# Shaping a nanobody against a phage tail assembly protein

The target is a phage tail assembly protein from bacteria, or possibly one domain of it. The site is a mostly helical surface that mixes hydrophobic and acidic side chains, with a polar loop alongside.

Target sequence: MANLSFNFNKIKRTYFNVTLKDGSVLQVKMPTKNTFGKVQALNRLQQDENADVGDVIDTMAGVMADCLSNNLNGIKVNAEQIADDYDIEEMTAFIAEYYEKFVGGIQNNPN

Starting nanobody: EVQLVESGGGLVQAGGSLRLSCAASGFSVSKQVIYWYRQAPGKEREWVAAINGGGNAAYADSVKGRFTISRDNSKNTVYLQMNSLKPEDTAVYYCNVLLLPSPDDMDTYWGQGTQVTVSS

Folding the sequences together gives this model.
């Protein structure tokens, strides 16, 4: 009977290929604790009756930039670049798709 | 179930006014930012206005001074008052929310839209 083992170096990794508006492709990695925490902060800011709507929108740009900067390509994406190049609809769509790909995909594809 | 339903669209002459409603169910508008967008035929959809639970609002430059976004929390409804309407305001108007309650339920939600047609 063979011994049971677990090898962290053989864990299946999921990557999200993101095509930016300039046509470049980033291999985006699994969310970090920091990235997940920034989504929670965005949600709290959306619920804050005293917040400026502009700050909510700027937070979306920061969340998207952080997610994109967590990549295999070694590329840093700045929040200002996202805010300049992407509109609110594109940022909300990306944030939603990012979580679907990483959270929903893991739960639905346990391999 | 999260739903958004727009209403109040119609045909109006240039210089006229219309009030759109976005009735929400499955979440409280008092706890979220609600967005209005519009899409004219053959054009990309564009952001128009947004409002948070406290009534703080932001507007696209093209509608500032003419459009006012507001809300009635007792009806769970957001409004877009459109004044001094121009033919270039002709579009389907959509409301939208991004809900981030948990990783498993994260998504954007759209209404089906309401047509606004401004005749010259």
């Amino acid at each position: 009977m063979a011994n049971l083992s677990f090898n962290f170096n053989k864990i299946k990794r999921t990557y999200f290929n993101v095509t930016l508006k300039d046509g470049s492709v980033l291999q985006v990695k699994m969310p970090t604790k920091n990235t997940f925490g920034k989504v929670q902060a965005l949600n709290r800011l959306q619920q804050d009756e005293n917040a400026d709507v502009g700050d909510v929108i700027d937070t979306m740009a920061g969340v998207m930039a952080d997610c994109l900067s967590n990549n295999l390509n070694g590329i840093k994406v700045n929040a200002e670049q996202i805010a300049d190049d992407y509109d609110i609809e594109e940022m909300t769509a990306f944030i939603a798709e990012y979580y679907e790909k990483f959270v929903g995909g893991i739960q639905n594809n346990p391999n | 179930e999260v739903q958004l339903v727009e209403s109040g669209g119609g045909l109006v002459q240039a210089g006229g006014s219309l009030r759109l409603s976005c009735a929400a169910s499955g979440f409280s508008v008092s706890k979220q930012v609600i967005y209005w967008y519009r899409q004219a035929p053959g054009k990309e959809r564009e952001w128009v206005a947004a409002i948070n639970g406290g009534g703080n609002a932001a507007y696209a430059d093209s509608v500032k001074g003419r459009f006012t976004i507001s809300r009635d929390n007792s009806k769970n409804t957001v409004y877009l008052q459109m004044n001094s309407l121009k033919p270039e305001d002709t579009a389907v108007y959509y409301c939208n929310v991004l809900l981030l309650p948990s990783p498993d339920d994260m998504d954007t939600y759209w209404g089906q839209g309401t047509q606004v047609t401004v005749s010259s």

All structures and outcomes here were computed, and none was measured at the bench. Numbering runs sequentially along each chain, without an antibody scheme.

At the start, the nanobody's binding loop CDR1 met target Q46 and I88, CDR2 lay along A51 to V53, and CDR3 reached V39, N43 and Y99. Its framework covered target I88 and E89. Each round modified the parent sequence, the best design so far, and only improvements were carried forward.

## Round 1: S30G and A57V

Binder S30 in CDR1 and A57 in CDR2 only grazed target E49 and V53, respectively. With S30G and A57V, predicted binding was much weaker. The variant had no reliable pose, so contacts could not explain the loss or single out either substitution.

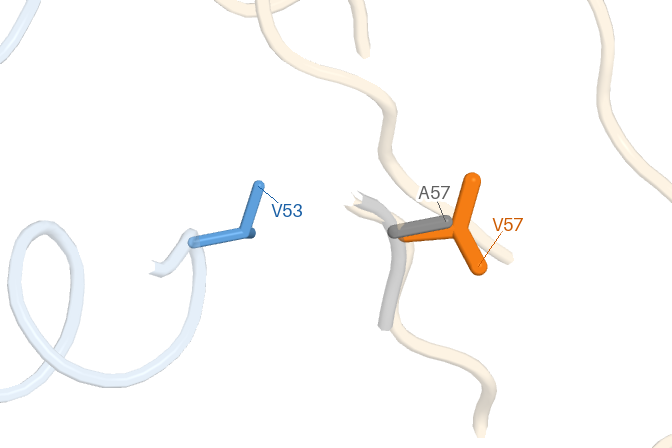
A57V beside target V53, with the old side chain in gray, the new one in orange and target residues in blue. These views use one predicted model apiece and draw its polar contacts as dashes; the text goes by what most predictions agree on, which may be fewer bonds.

## Round 2: L100Y

L100Y replaced a CDR3 leucine that rested against target V39 and N43 and made a backbone hydrogen bond to N43. Computed binding went down sharply, and no dependable pose emerged. Tyrosine's hydroxyl may be hard to accommodate in this largely hydrophobic patch, since burying a polar group without a partner is costly.

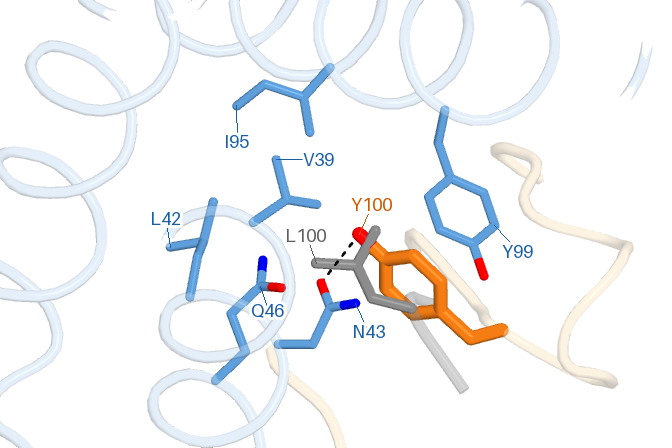
L100Y among target V39, L42, N43, Q46, I95 and Y99.

## Round 3: D107K

D107K reversed the charge of a CDR3 residue that brushed target A96. Predicted binding was essentially unchanged, and the parent sequence stayed. The lysine made the same glancing contact, suggesting that charge here mattered little in this design.

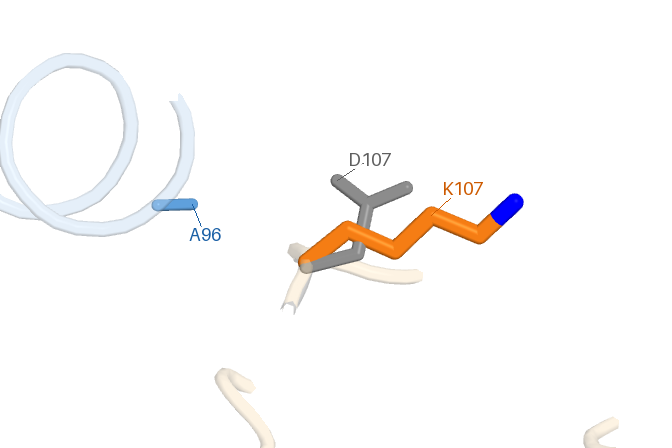
D107K next to target A96.

## Round 4: N52S and D104E

In CDR2, N52 hydrogen-bonded to the backbone of target A51 and leaned on V53, while D104 in CDR3 hydrogen-bonded to target Q107. Together, N52S and D104E were predicted to diminish binding. The pose became uncertain. Shortening one side chain and lengthening the other could have misaligned either bond.

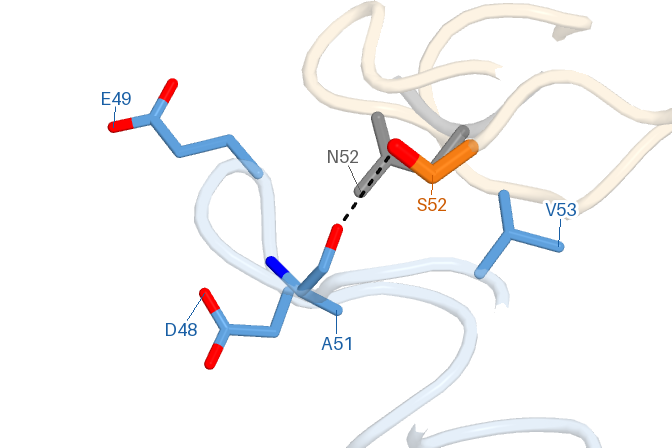
N52S with target D48, E49, A51 and V53.

## Round 5: L100F

L100F put an aromatic ring in place of the binder leucine lying against target V39 and N43. The modelled interaction got stronger, and this became the parent sequence. F100 kept both neighbours and also reached target Y99. The ring probably filled the patch more fully than leucine, without the burden of tyrosine's hydroxyl.

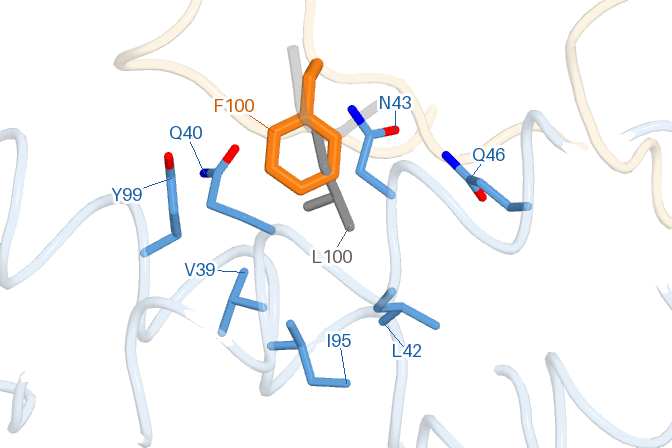
L100F amid target residues including V39, N43 and Y99.

## Round 6: G53D and D107F

Binder G53 in CDR2 lightly touched target E49, as binder D107 did target A96. The variant with G53D and D107F was predicted to bind far more weakly. It could not be placed with confidence. A new carboxylate near target D48 and E49 may have been repelled, though the phenylalanine could also be responsible.

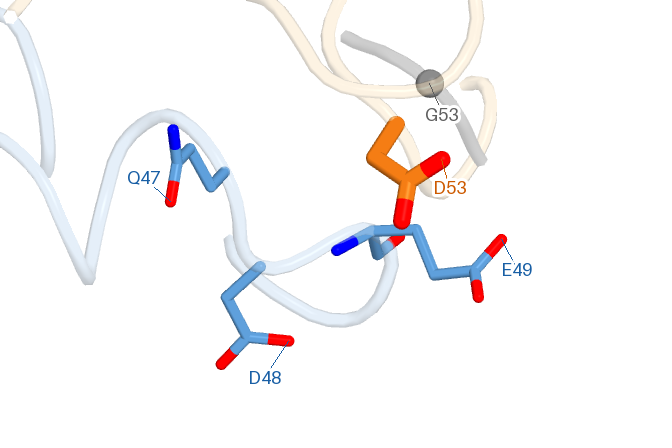
G53D overlaid on the parent's pose, near target Q47, D48 and E49.

## Round 7: A58K and F100P

A58K lengthened a CDR2 residue that touched target V53, while F100P removed the ring contacting target V39, N43 and Y99. Computed binding went down.

K58 stretched across target V53, G54 and I57, but P100 met only target Q47. Despite some new packing elsewhere, the hydrogen bonds from binder Q32 to target Q46 and binder P103 to target Y99 disappeared. Losing the ring and constraining CDR3 plausibly outweighed the gains, although neither substitution was tested alone.

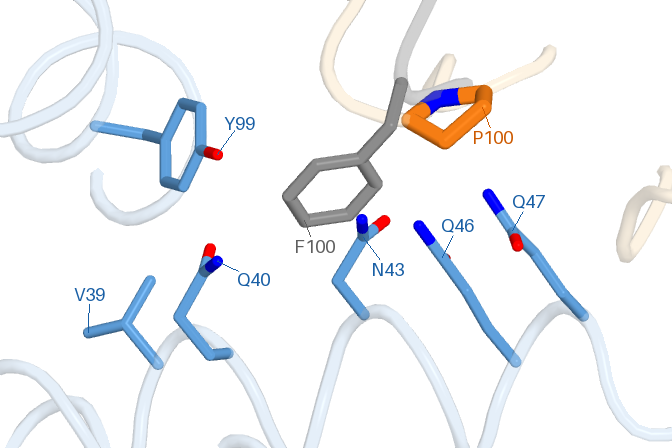
F100P with target V39, Q40, N43, Q46, Q47 and Y99.

## Round 8: D105S

D105S removed a negative charge in CDR3 that sat close to target E100. Predicted binding was stronger, and the substitution was kept. The serine only skimmed target Y99, so the benefit likely came from relieving repulsion between two carboxylates.

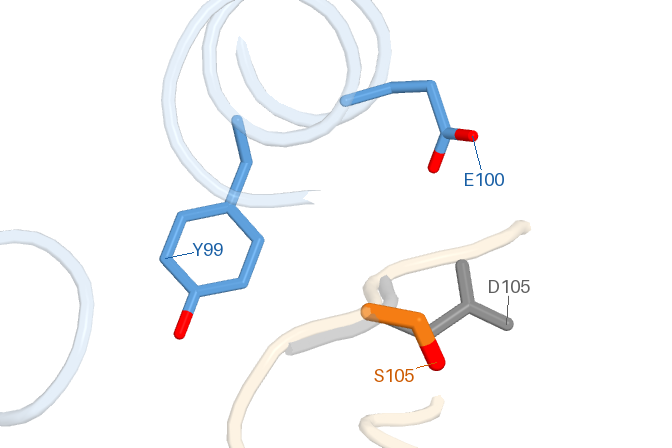
D105S near target Y99 and E100.

## Round 9: A58K and S105T

A58K was now paired with S105T. Binder A58 had rested on target V53, and binder S105 had grazed target Y99. The pair was predicted to boost binding, and both entered the parent sequence.

K58 again spanned target V53, G54 and I57, while T105 had no lasting contact. Lysine's long hydrocarbon stem can cover hydrophobic surface beyond alanine's reach, which may explain the gain, but a contribution from threonine cannot be excluded.

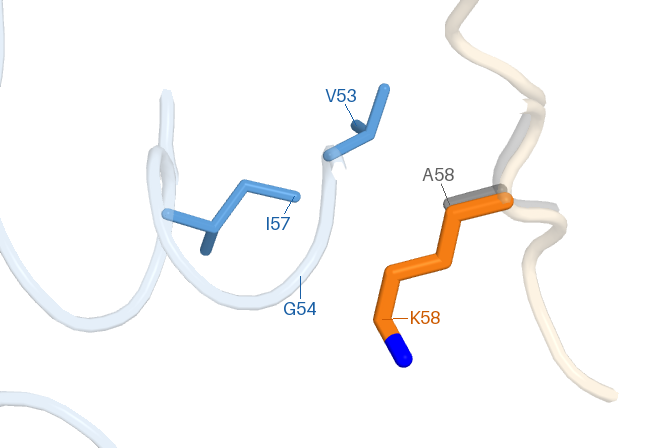
A58K beside target V53, G54 and I57.

## Round 10: T108K

T108K changed a CDR3 threonine in faint contact with target T92. The modelled interaction got much weaker. Yet K108 lay against target T92 and hydrogen-bonded to it and to the E89 backbone, and binder Y35 gained contact with target M60. These contacts do not explain the loss.

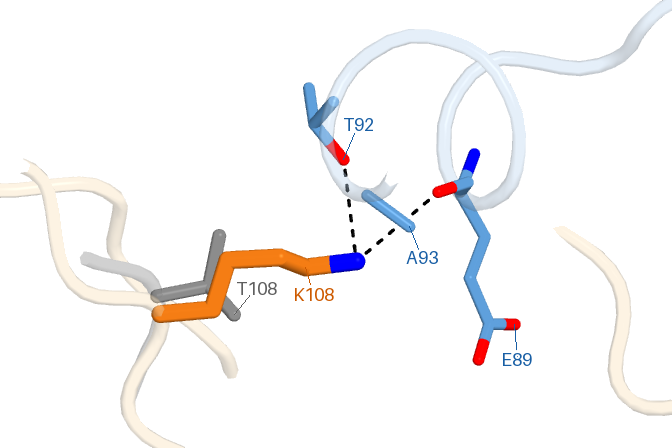
T108K with target E89, T92 and A93.

## Round 11: Y35E and L98I

Y35 in CDR1 pressed against target I88, and L98 in CDR3 made a backbone hydrogen bond to target Q46. With Y35E and L98I, computed binding fell steeply, leaving no trustworthy pose. A charge against hydrophobic I88 is a likely liability, though isoleucine's branching could also have disturbed CDR3.

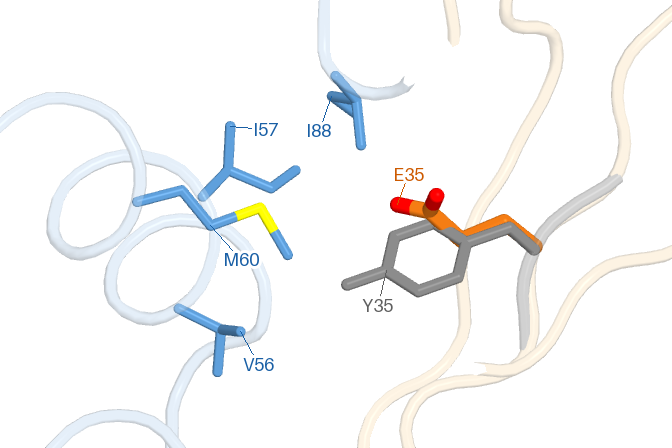
Y35E overlaid on the parent's pose, with target V56, I57, M60 and I88.

## Round 12: G54T

G54T added a side chain to a CDR2 glycine that just reached target E49. Predicted binding was far weaker. T54 contacted E49 and hydrogen-bonded to its backbone, and other contacts appeared, but binder N56 lost its packing against target V53. Glycine allows backbone shapes that other residues resist, and this loop may depend on one.

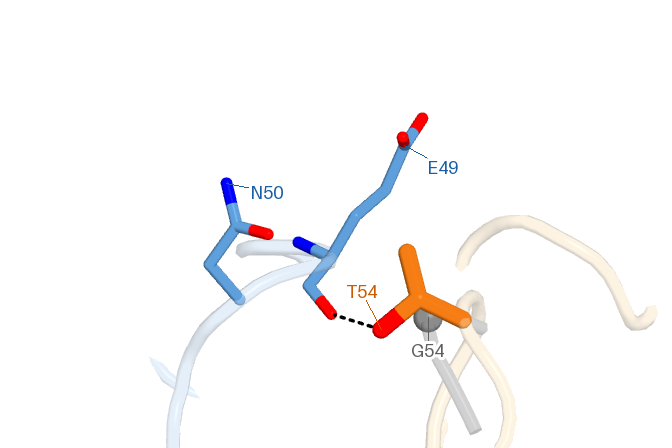
G54T near target E49 and N50.

## Round 13: Y35L

Y35L exchanged the binder's ring on target I88 for a smaller aliphatic group. This was predicted to diminish binding greatly, and no convincing pose was found. Hydrophobicity alone seems insufficient here; tyrosine's reach, flat ring or hydroxyl may be needed.

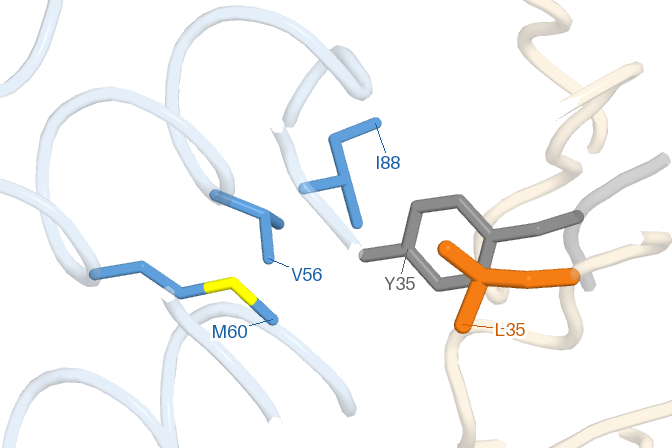
Y35L with target V56, M60 and I88.

## Round 14: G54P

G54P placed proline at the binder glycine bordering target E49. Computed binding dropped a long way. P54 lay against target Q47 and E49 amid other new contacts, but binder N56 lost its hold on target V53, and binder L98 its hydrogen bond to target Q46. As with threonine, replacing glycine probably distorted how CDR2 sat.

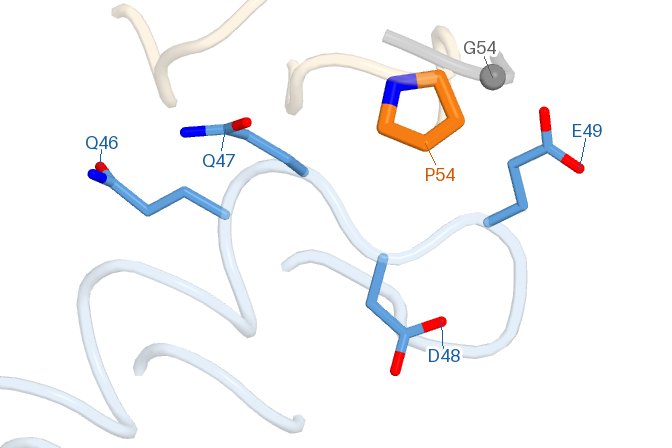
G54P beside target Q46, Q47, D48 and E49.

## Round 15: S30I and K58T

Binder S30 had no persistent contact, whereas binder K58 covered target V53, G54 and I57. With S30I and K58T, the nanobody was predicted to bind more weakly. I30 hardly reached target E49, and T58 retained only target V53. That fits a preference for length at binder position 58, although S30I may share the blame.

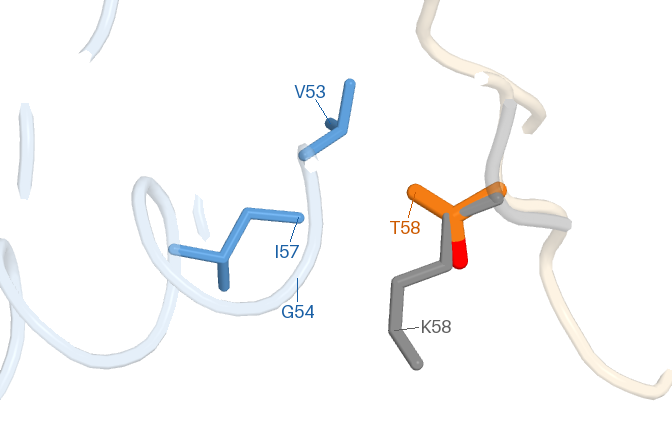
K58T with target V53, G54 and I57.

## Round 16: T105S and D107K

T105S and D107K altered two CDR3 residues that lacked stable target contacts. Computed binding went up, and both were carried forward.

Target E100 now hydrogen-bonded to binder S105 and the M106 backbone, with binder K107 resting against it. M106 also reached target V39, and binder E44 no longer sat close to the like-charged target E90. A small hydroxyl donor and a positive charge should both suit a glutamate. D107K alone had made no difference in round 3, so any benefit from it probably depends on its surroundings.

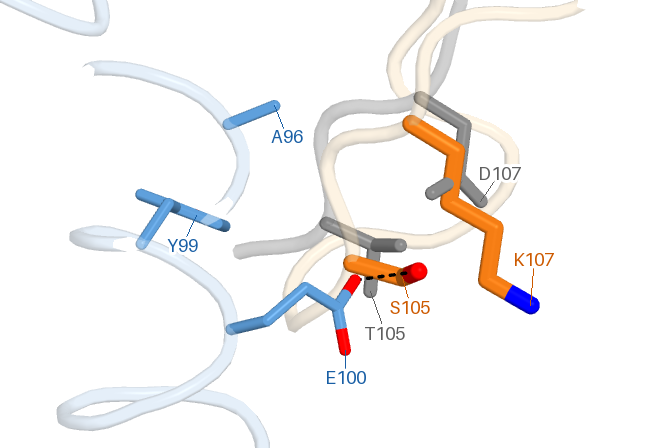
T105S and D107K near target A96, Y99 and E100.

## Round 17: Y35D

Y35D swapped the binder tyrosine on target I88 for a short acidic residue. The modelled interaction became far weaker, with no well-defined pose. As with glutamate and leucine, losing tyrosine's fit is the likely cause, perhaps compounded by charge beside a hydrophobic surface.

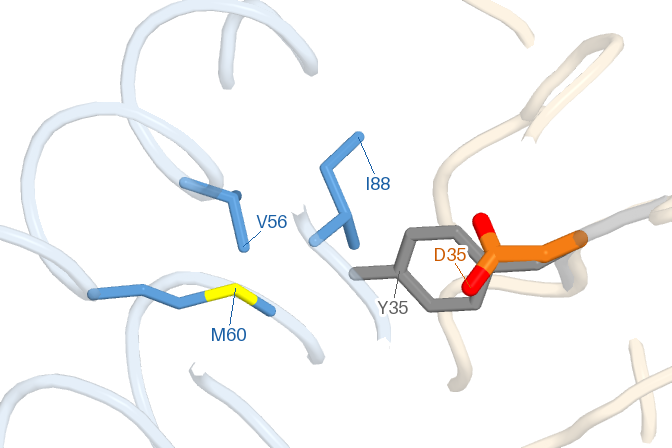
Y35D overlaid on the parent's pose, with target V56, M60 and I88.

## Round 18: N52M

N52M replaced the CDR2 asparagine that bonded to the backbone of target A51 and touched V53. The variant was predicted to bind much more weakly.

M52 spread over target Q46, A51, D52, V53 and V56 but lacked the hydrogen bond. Binder P103 gained a bond to target Q40, while binder N56, K58 and M106 each lost packing. Together with round 4, this suggests that asparagine's length and polar amide both matter.

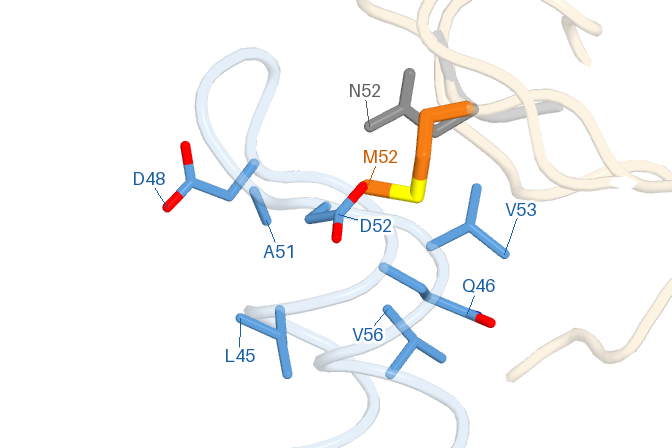
N52M among target residues including Q46, A51, D52, V53 and V56.

## Round 19: F100W

F100W enlarged the binder ring nestled against target V39, N43 and Y99. Predicted binding was weaker. W100 kept N43 and Y99 but lost V39, CDR3's contacts with target E100 vanished, and binder E44 again approached target E90. The bulkier indole probably displaced the loop.

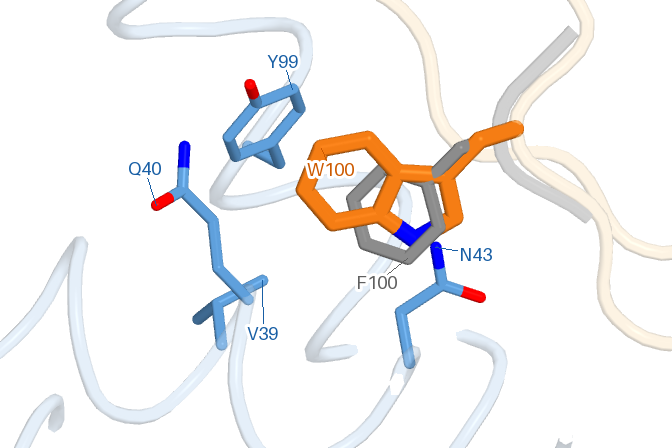
F100W with target V39, Q40, N43 and Y99.

## What this target wants from a binder

The best design came from round 16. It carried A58K, L100F, D105S and D107K, had a confidently modelled interface, and was predicted to bind far more tightly than the starting nanobody.

Final sequence: EVQLVESGGGLVQAGGSLRLSCAASGFSVSKQVIYWYRQAPGKEREWVAAINGGGNAKYADSVKGRFTISRDNSKNTVYLQMNSLKPEDTAVYYCNVLLFPSPDSMKTYWGQGTQVTVSS

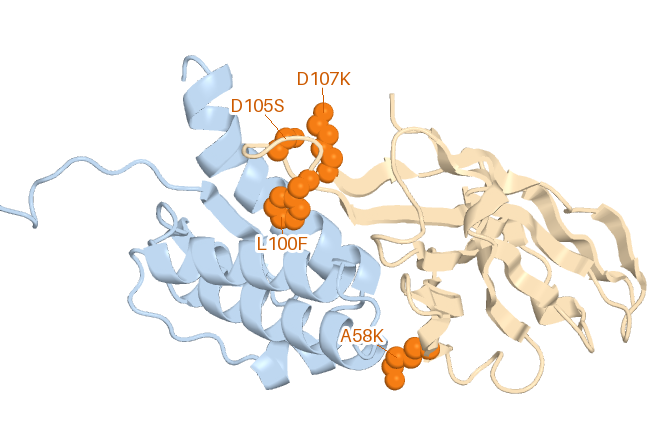
The final complex, with the target in pale blue, the binder in pale orange and side chains that differ from the start as orange spheres.

The predictions favor phenylalanine at binder position 100, against target V39, N43 and Y99, over leucine, tyrosine or tryptophan. Near target E100, they favor a small, uncharged polar residue at binder position 105. The best design also had lysines at 107, against target E100, and at 58, across target V53 to I57, although each helped only as part of a pair.

They also favor keeping the binder's aromatic Y35 on target I88, its N52 amide on the target A51 backbone, and its flexible G54. Binder Y37, R45, W47 and W110 held target I88 and E89 in both the starting and final designs, including an R45 salt bridge to E89, but were never varied.

The changes to avoid are lysine at binder position 108, acidic residues facing target E100 and possibly E49, and larger side chains at binder positions 52 and 54. Several variants gained contacts while predicted binding fell, so a new contact is worth judging alongside those it displaces.